Reading a nanobody's interface with a Pseudomonas phage tail protein

The target was a phage tail protein from Pseudomonas, possibly a single domain of it.

Target sequence: MSAPDFVARVGELDSLLAFYASVPTEYRDDIQDVLLYAQLFASHLNDFQGQWHNWMHYYRDRLESHGFVRQNLVIKDAVLLSSVSDFETASFRLASSVASAEVSALVRGAVRWLGIRDMATAYFRGGGFSESRGSMQIVPCEMTNDGLPSVMLCALRVGVDHGSAGMRRLVLHFKGGSYRFEPQRYAARRASVQGYLADKSHAVIRAFDPSELGLLAP

The binder was a nanobody (VHH) of 119 residues, numbered here sequentially rather than by an antibody scheme.

Starting sequence: QVQLQESGGGLVQAGGSLRLSCAASGSTSNIVFNGWYRQAPGKLRELVAAIFSSGDEFYADSVKGRFTISRDNAKNTVYLQMNSLKAEDTAVYYCNADKYVSGKLQSYWGQGTQVTVSS

The site was mostly helical. It offered aromatic and aliphatic surface at target Tyr37, Leu40, Phe41, His44, Leu45, Tyr58 and Tyr196, with polar and charged groups at Arg62, Arg189, Ser192, Asp199 and Lys200. Nothing was measured in a laboratory: every structure was predicted, and every outcome came from a computed score for the interface.

Each variant was made from the working design, the best one so far, and compared with it. Edits always refer to nanobody residues.

Variant 1. Phe52His changed a CDR2 residue that lay against target Phe41 and His44. The variant scored far below the working design, and no reliable binding pose emerged. Histidine keeps a flat ring but is smaller and more polar, so the likely problem was putting hydrogen-bonding atoms into a spot suited to hydrophobic contact.

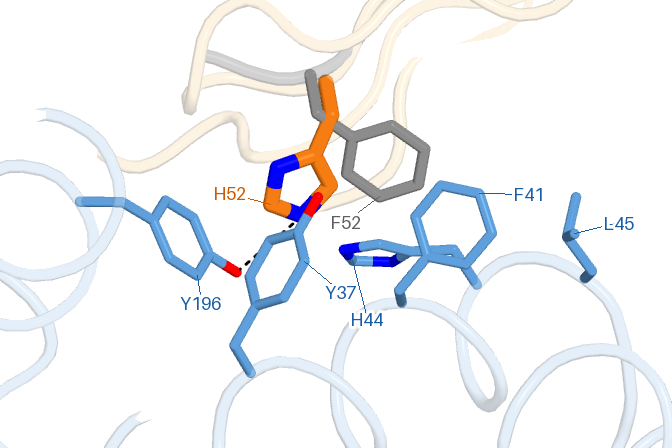
Phe52His beside target Phe41 and His44, with the old side chain gray, the new one orange and target residues blue. Each close-up shows one of several predicted models, with close polar atoms joined by dashes; the text counts only contacts that most of the models share.

Variant 2. Ser53His enlarged the next CDR2 residue, which only grazed target Tyr196. By the score it was greatly inferior, and the model could not place the nanobody with confidence. So faint a contact does not explain the loss, though the loop may have lacked room for a ring.

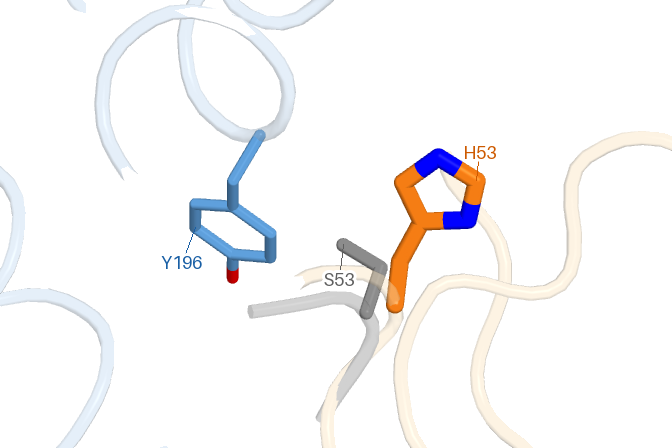
Ser53His near target Tyr196.

Variant 3. Val32Asn, Phe33Asp, Ser54Ile and Phe58Tyr came together. In CDR1, Val32 had touched target Tyr196, and Phe33 target His44. In CDR2, Ser54 had hydrogen-bonded to target Tyr37 and Ser192, while Phe58 rested on target Leu45 and Tyr58. The set scored far lower and gave no dependable pose. Two hydrophobic side chains had turned polar and a hydrogen-bonding hydroxyl was gone, but no single edit could be blamed.

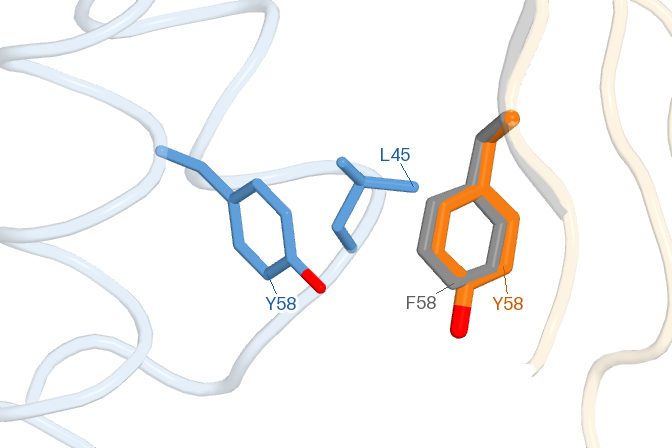
Phe58Tyr near target Leu45 and Tyr58, overlaid on the earlier design's pose.

Variant 4. Phe33Trp expanded the ring that sat against target His44. This was inferior by a wide margin, with the docking left uncertain. Since the side chain remained aromatic, the extra bulk of the indole was the likelier difficulty.

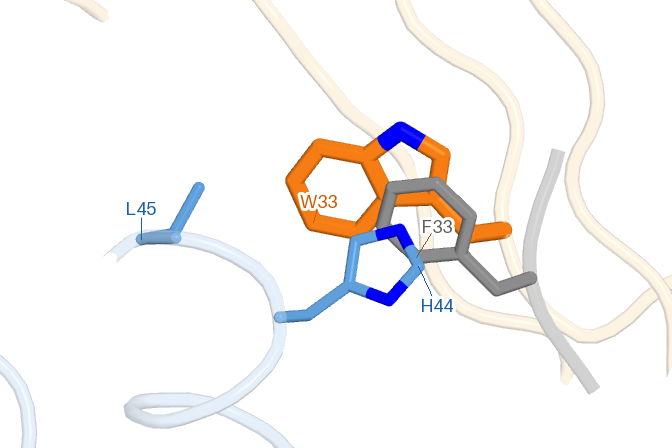
Phe33Trp beside target His44 and Leu45.

Variant 5. Ser54Tyr replaced the small residue that nestled against target Tyr37 and Ser192 and hydrogen-bonded to both. The variant fell far below the working design and had no trustworthy pose. Tyrosine also carries a hydroxyl, but at the far end of a large ring, which probably could neither fit nor reach the same partner.

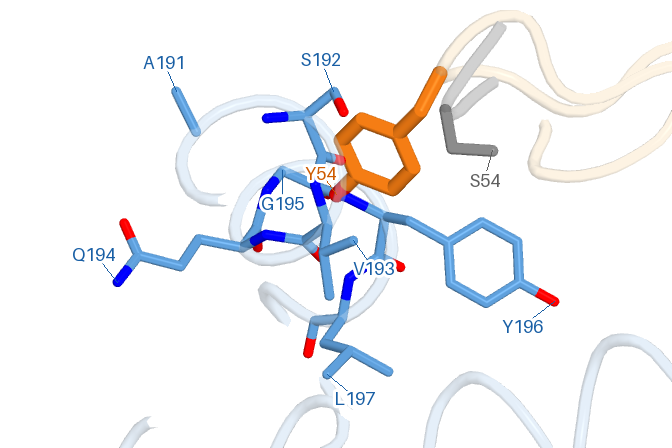
Ser54Tyr near target Ser192, Val193 and Tyr196, overlaid on the earlier design's pose.

Variant 6. Val32Ile, Phe52Trp, Ser53Pro and Asp98Gln were combined. Val32 and, lightly, Ser53 had met target Tyr196, Phe52 had covered target Phe41 and His44, and Asp98 in CDR3 had hydrogen-bonded to that histidine. The result was much inferior by the score, and no convincing complex was predicted. Crowding by tryptophan or a loop constrained by proline could have contributed, but the effects were inseparable.

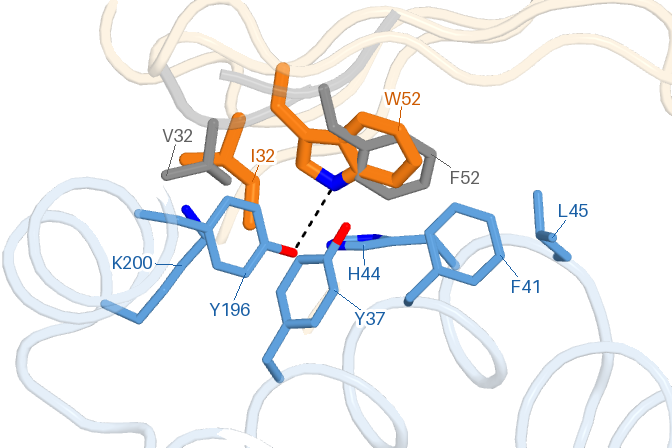
Phe52Trp and Val32Ile among target Phe41, His44 and Tyr196.

Variant 7. Phe52Met put a flexible hydrophobic chain in place of the ring on target Phe41 and His44. It scored clearly above the working design and replaced it. Met52 kept both contacts and also reached target Tyr37 and Tyr196. Nearby, Phe33 gained target Leu45, Phe58 traded that leucine for target Phe41, and Glu57 formed a backbone hydrogen bond with target Arg62, while Ser54 lost its backbone bond to target Ser192. Methionine probably adapted to the surrounding rings without the polarity that histidine had introduced.

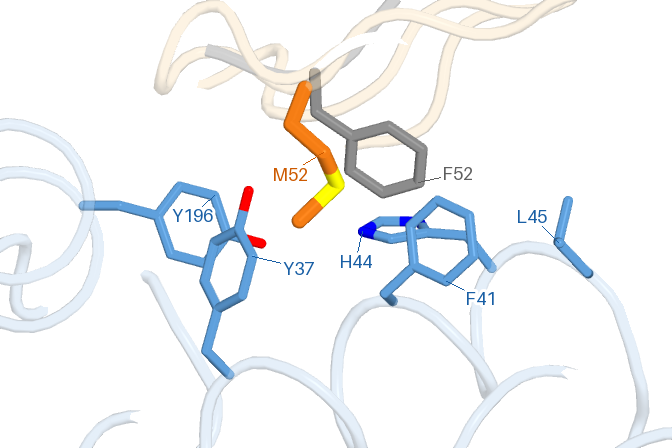
Phe52Met among target Tyr37, Phe41, His44 and Tyr196.

Variant 8. Asn30Arg, Phe33Tyr, Ser53Glu and Gly103Tyr touched all three CDRs. Asn30 and Gly103 had no persistent target contact at this stage, Ser53 brushed target Tyr196, and Phe33 lay against target Phe41, His44 and Leu45. The combination scored far below the working design, without a credible pose. A hydroxyl added within that largely hydrophobic cluster was one possible cause among several.

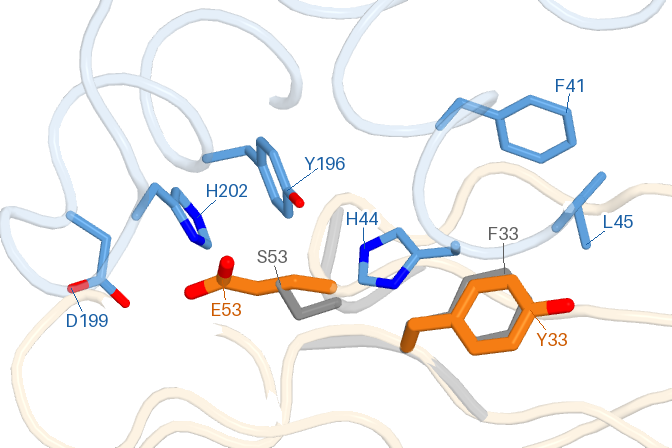
Phe33Tyr and Ser53Glu near target Phe41, His44, Leu45 and Tyr196, overlaid on the earlier design's pose.

Variant 9. Val32Ile, Glu57Phe, Phe58Ser and Tyr100Lys were applied together. Val32 had skimmed target His44 and Tyr196, and Glu57 had its backbone bond with target Arg62. Phe58 had contacted target Phe41, Tyr58 and Asp61, and Tyr100 target His202. The score put this variant far lower, and its placement was unresolved. Losing the broad ring at 58 plausibly mattered, although that edit was not tested alone.

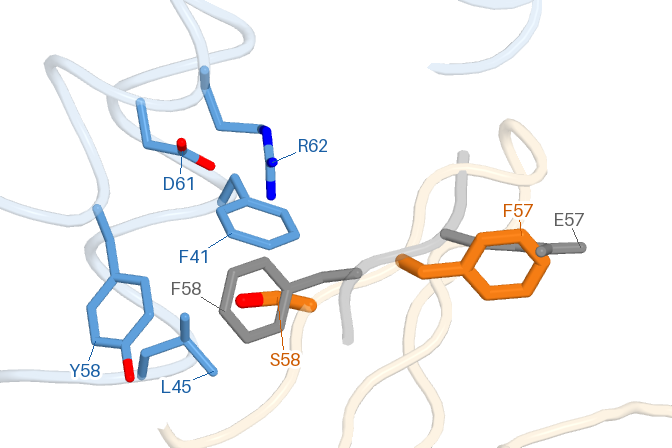
Phe58Ser and Glu57Phe near target Phe41, Tyr58, Asp61 and Arg62.

Variant 10. Phe33Leu exchanged the ring against target Phe41, His44 and Leu45 for a branched aliphatic group. It proved far inferior by the score, yielding no reliable pose. Together with the tryptophan result, this suggested that hydrophobicity was not enough, and that phenylalanine's size and flat shape both counted.

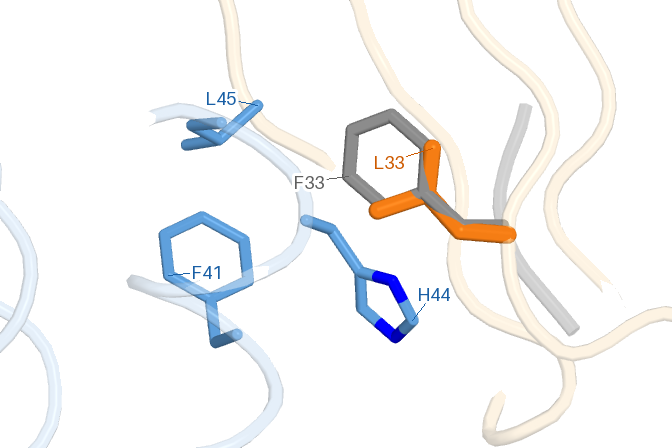
Phe33Leu beside target Phe41, His44 and Leu45.

Variant 11. Tyr100Phe removed the hydroxyl from a CDR3 ring that leaned on target His202. The variant scored about level with the working design and was not kept. Phe100 contacted target Leu40 instead. The hydroxyl appeared dispensable, and the ring seemed able to settle against more than one partner.

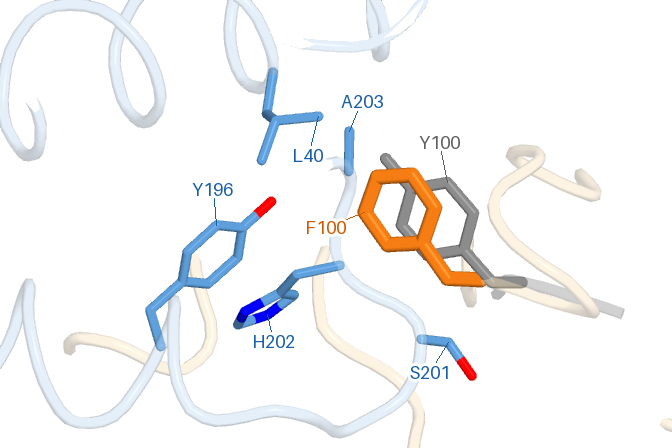
Tyr100Phe near target Leu40 and His202.

Variant 12. Asn30Asp, Ser53Leu, Glu57Gln and Phe58Ile formed the next set. Asn30 had no lasting partner, Ser53 just reached target Tyr196, Glu57 bonded through the backbone to target Arg62, and Phe58 met target Phe41, Tyr58 and Asp61. The variant scored far lower, and the predicted binding mode was unreliable. More bulk at 53 and a missing ring at 58 echoed earlier losses, without proving either responsible.

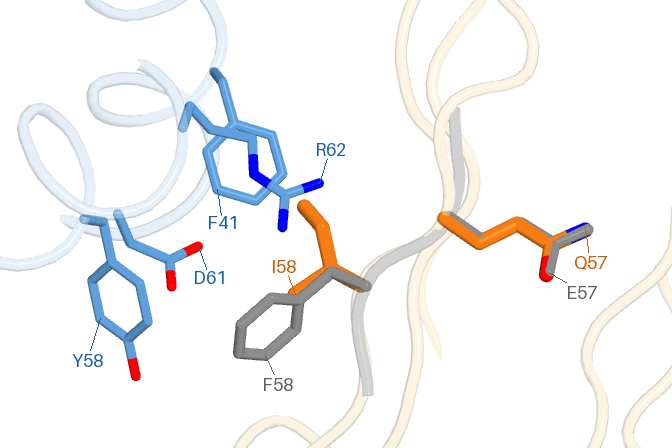
Phe58Ile and Glu57Gln near target Phe41, Tyr58 and Arg62, overlaid on the earlier design's pose.

Variant 13. Leu105Arg placed a long, charged side chain where a CDR3 leucine had touched target His44. The score was essentially unchanged, so the working design retained leucine. Arg105 lay against target Ser43 and hydrogen-bonded to its backbone. The new polar contact may have roughly repaid the lost hydrophobic one.

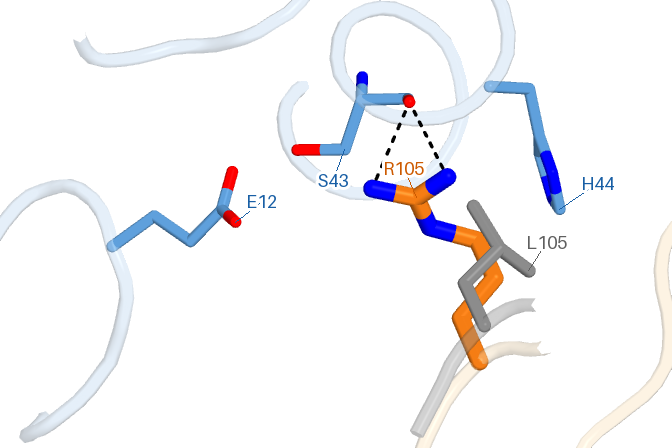
Leu105Arg near target Ser43 and His44.

Variant 14. Asn30Tyr, Val32Leu, Met52Asn and Asp56Ser were introduced at once. Asn30 had no stable contact, and Val32 only slight ones with target His44 and Tyr196. Met52 had sat among target Tyr37, Phe41, His44 and Tyr196, while Asp56 hydrogen-bonded to target Tyr37 and formed salt bridges with target Arg62 and Arg189. This variant was greatly inferior by the score and lacked a well-defined pose. Making 52 polar and removing the charge at 56 were both plausible causes.

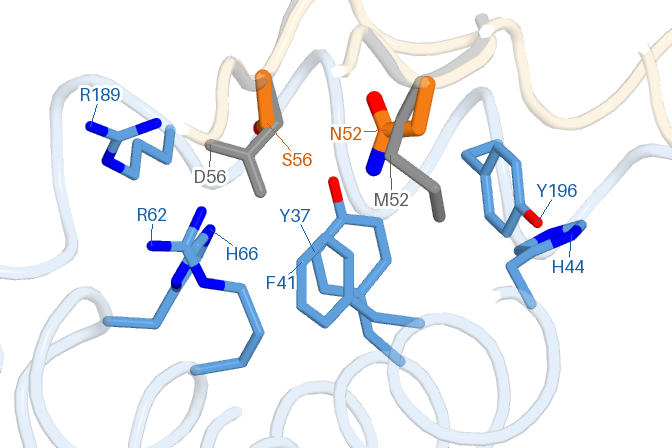
Met52Asn and Asp56Ser near target Tyr37, Phe41, Arg62 and Arg189, overlaid on the earlier design's pose.

Variant 15. Met52Phe, Ser54Thr, Phe58Tyr and Asp98Arg were made together. Met52 had contacted target Tyr37, Phe41, His44 and Tyr196. Ser54 had hydrogen-bonded to target Tyr37 and touched target Ser192 and Tyr196. Phe58 had met target Phe41, Tyr58 and Asp61, and Asp98 had hydrogen-bonded to target His44. The set was plainly superior by the score and became the working design.

Phe52 returned to target Phe41 and His44, Thr54 preserved serine's contacts, and binder Tyr58 rested on target Leu45 and Tyr58. Arg98 hydrogen-bonded to both the side chain and backbone of target His44. Asp56 regained contact with target Phe41, while Phe33 and Leu47 left target Leu45 and Glu57 lost its backbone bond. Arginine's reach and threonine's added methyl may have helped, but neither was isolated.

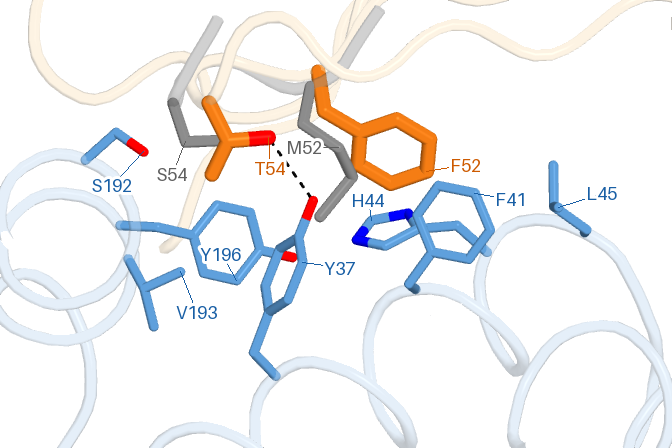
Ser54Thr and Met52Phe among target Tyr37, Phe41, His44, Ser192 and Tyr196.

Variant 16. Asn30Glu, Phe52Leu, Ser53Asp and Leu105Phe followed. Asn30 and Ser53 had made glancing contacts with target Asp199 and Tyr196, respectively. Phe52 had lain on target Phe41 and His44, and Leu105 on the same histidine. The variant scored far below the working design, with no secure pose. New negative charge near target Asp199 or a poorer fit by branched leucine might have been involved.

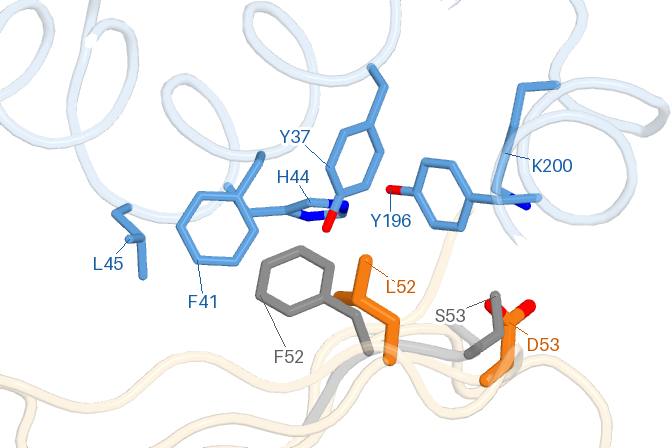
Phe52Leu and Ser53Asp near target Phe41, His44 and Tyr196.

Variant 17. Asn30Gly, Thr54Ser, Arg98Lys and Leu105Ile were combined. Asn30 had brushed target Asp199, Thr54 had engaged target Tyr37, Ser192 and Tyr196, Arg98 had hydrogen-bonded to target His44, and Leu105 had leaned on it. By the score the variant was much inferior, although it still had a pose. Lys98 hardly reached target His44, and Gly30 had no consistent partner. Ser54 kept its bond to target Tyr37 and added a backbone bond to target Ser192, but lost target Tyr196. Ile105 preserved leucine's contact, while Asp56 left target Phe41. The lost bonds at 98 hinted that positive charge alone could not replace arginine, though the other edits confounded this reading.

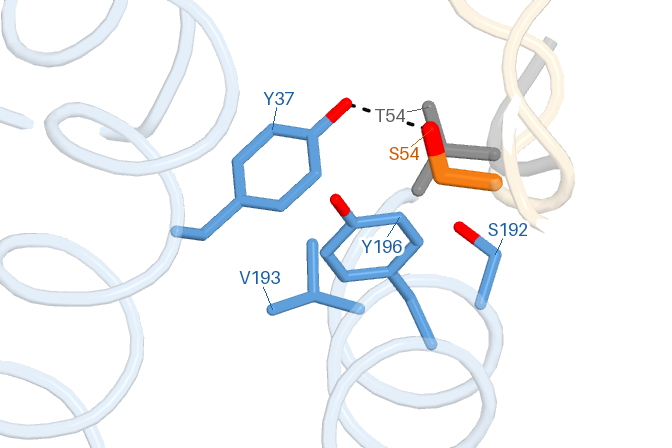
Thr54Ser beside target Tyr37, Ser192 and Tyr196.

Variant 18. Phe33Trp, Phe52Ile, Tyr58His and Leu105Ser came as a group. Phe33, Phe52 and Leu105 had all touched target His44, Phe52 also target Phe41, and binder Tyr58 target Leu45 and Tyr58. The group scored far below the working design while retaining a pose. Trp33 met target His44 and Leu45, and His58 kept tyrosine's partners. Ile52 contacted target Phe41 and Tyr196 but abandoned target His44, Ser105 made no sustained contact, and Asp56 lost target Phe41. Thinner coverage of the histidine was a possible reason, alongside a tryptophan that had already fared poorly alone.

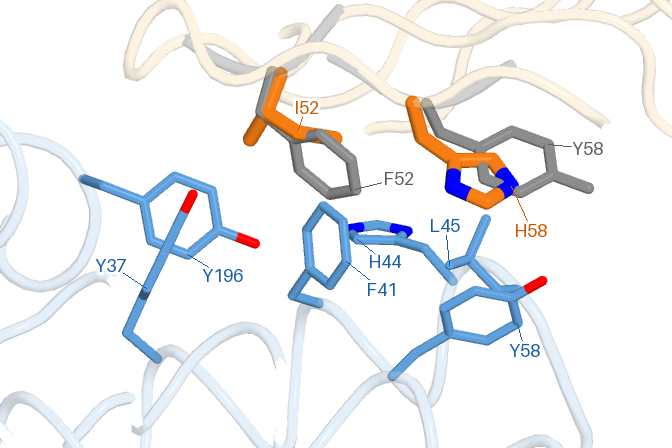
Phe52Ile and Tyr58His near target Phe41, His44, Leu45 and Tyr58.

The best design overall was variant 15, which scored far above the start and had a confidently predicted interface. Because position 52 had returned to phenylalanine, its net edits were Ser54Thr, Phe58Tyr and Asp98Arg.

Final sequence: QVQLQESGGGLVQAGGSLRLSCAASGSTSNIVFNGWYRQAPGKLRELVAAIFSTGDEYYADSVKGRFTISRDNAKNTVYLQMNSLKAEDTAVYYCNARKYVSGKLQSYWGQGTQVTVSS

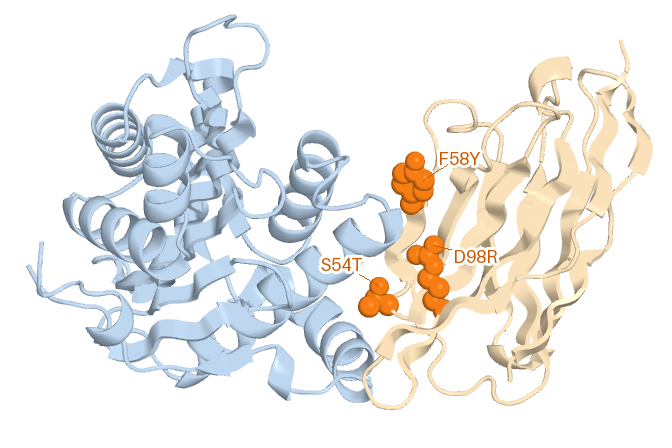
The final complex, with the target pale blue, the binder pale orange and side chains differing from the start as orange spheres.

The predictions favored a binder that surrounded target His44 and covered neighboring Phe41, using phenylalanine at 33 and phenylalanine or methionine at 52. The best design added Arg98, hydrogen-bonded to that histidine. It also had a small hydroxyl-bearing residue at 54 for target Tyr37, aspartate at 56 between target Arg62 and Arg189, and an aromatic ring at 58 against target Leu45 and Tyr58. Support for 56, 58 and 98 came only from modelled contacts and combined edits. Binder positions 100 and 105 looked more forgiving, accepting phenylalanine and arginine, respectively.

The predictions argued against a polar residue at 52, a larger ring or an aliphatic substitute at 33, and bulky side chains at 53 or 54. For predicted binding, this site appeared to want closely fitted hydrophobic groups, bordered by polar side chains of the right length to reach their partners.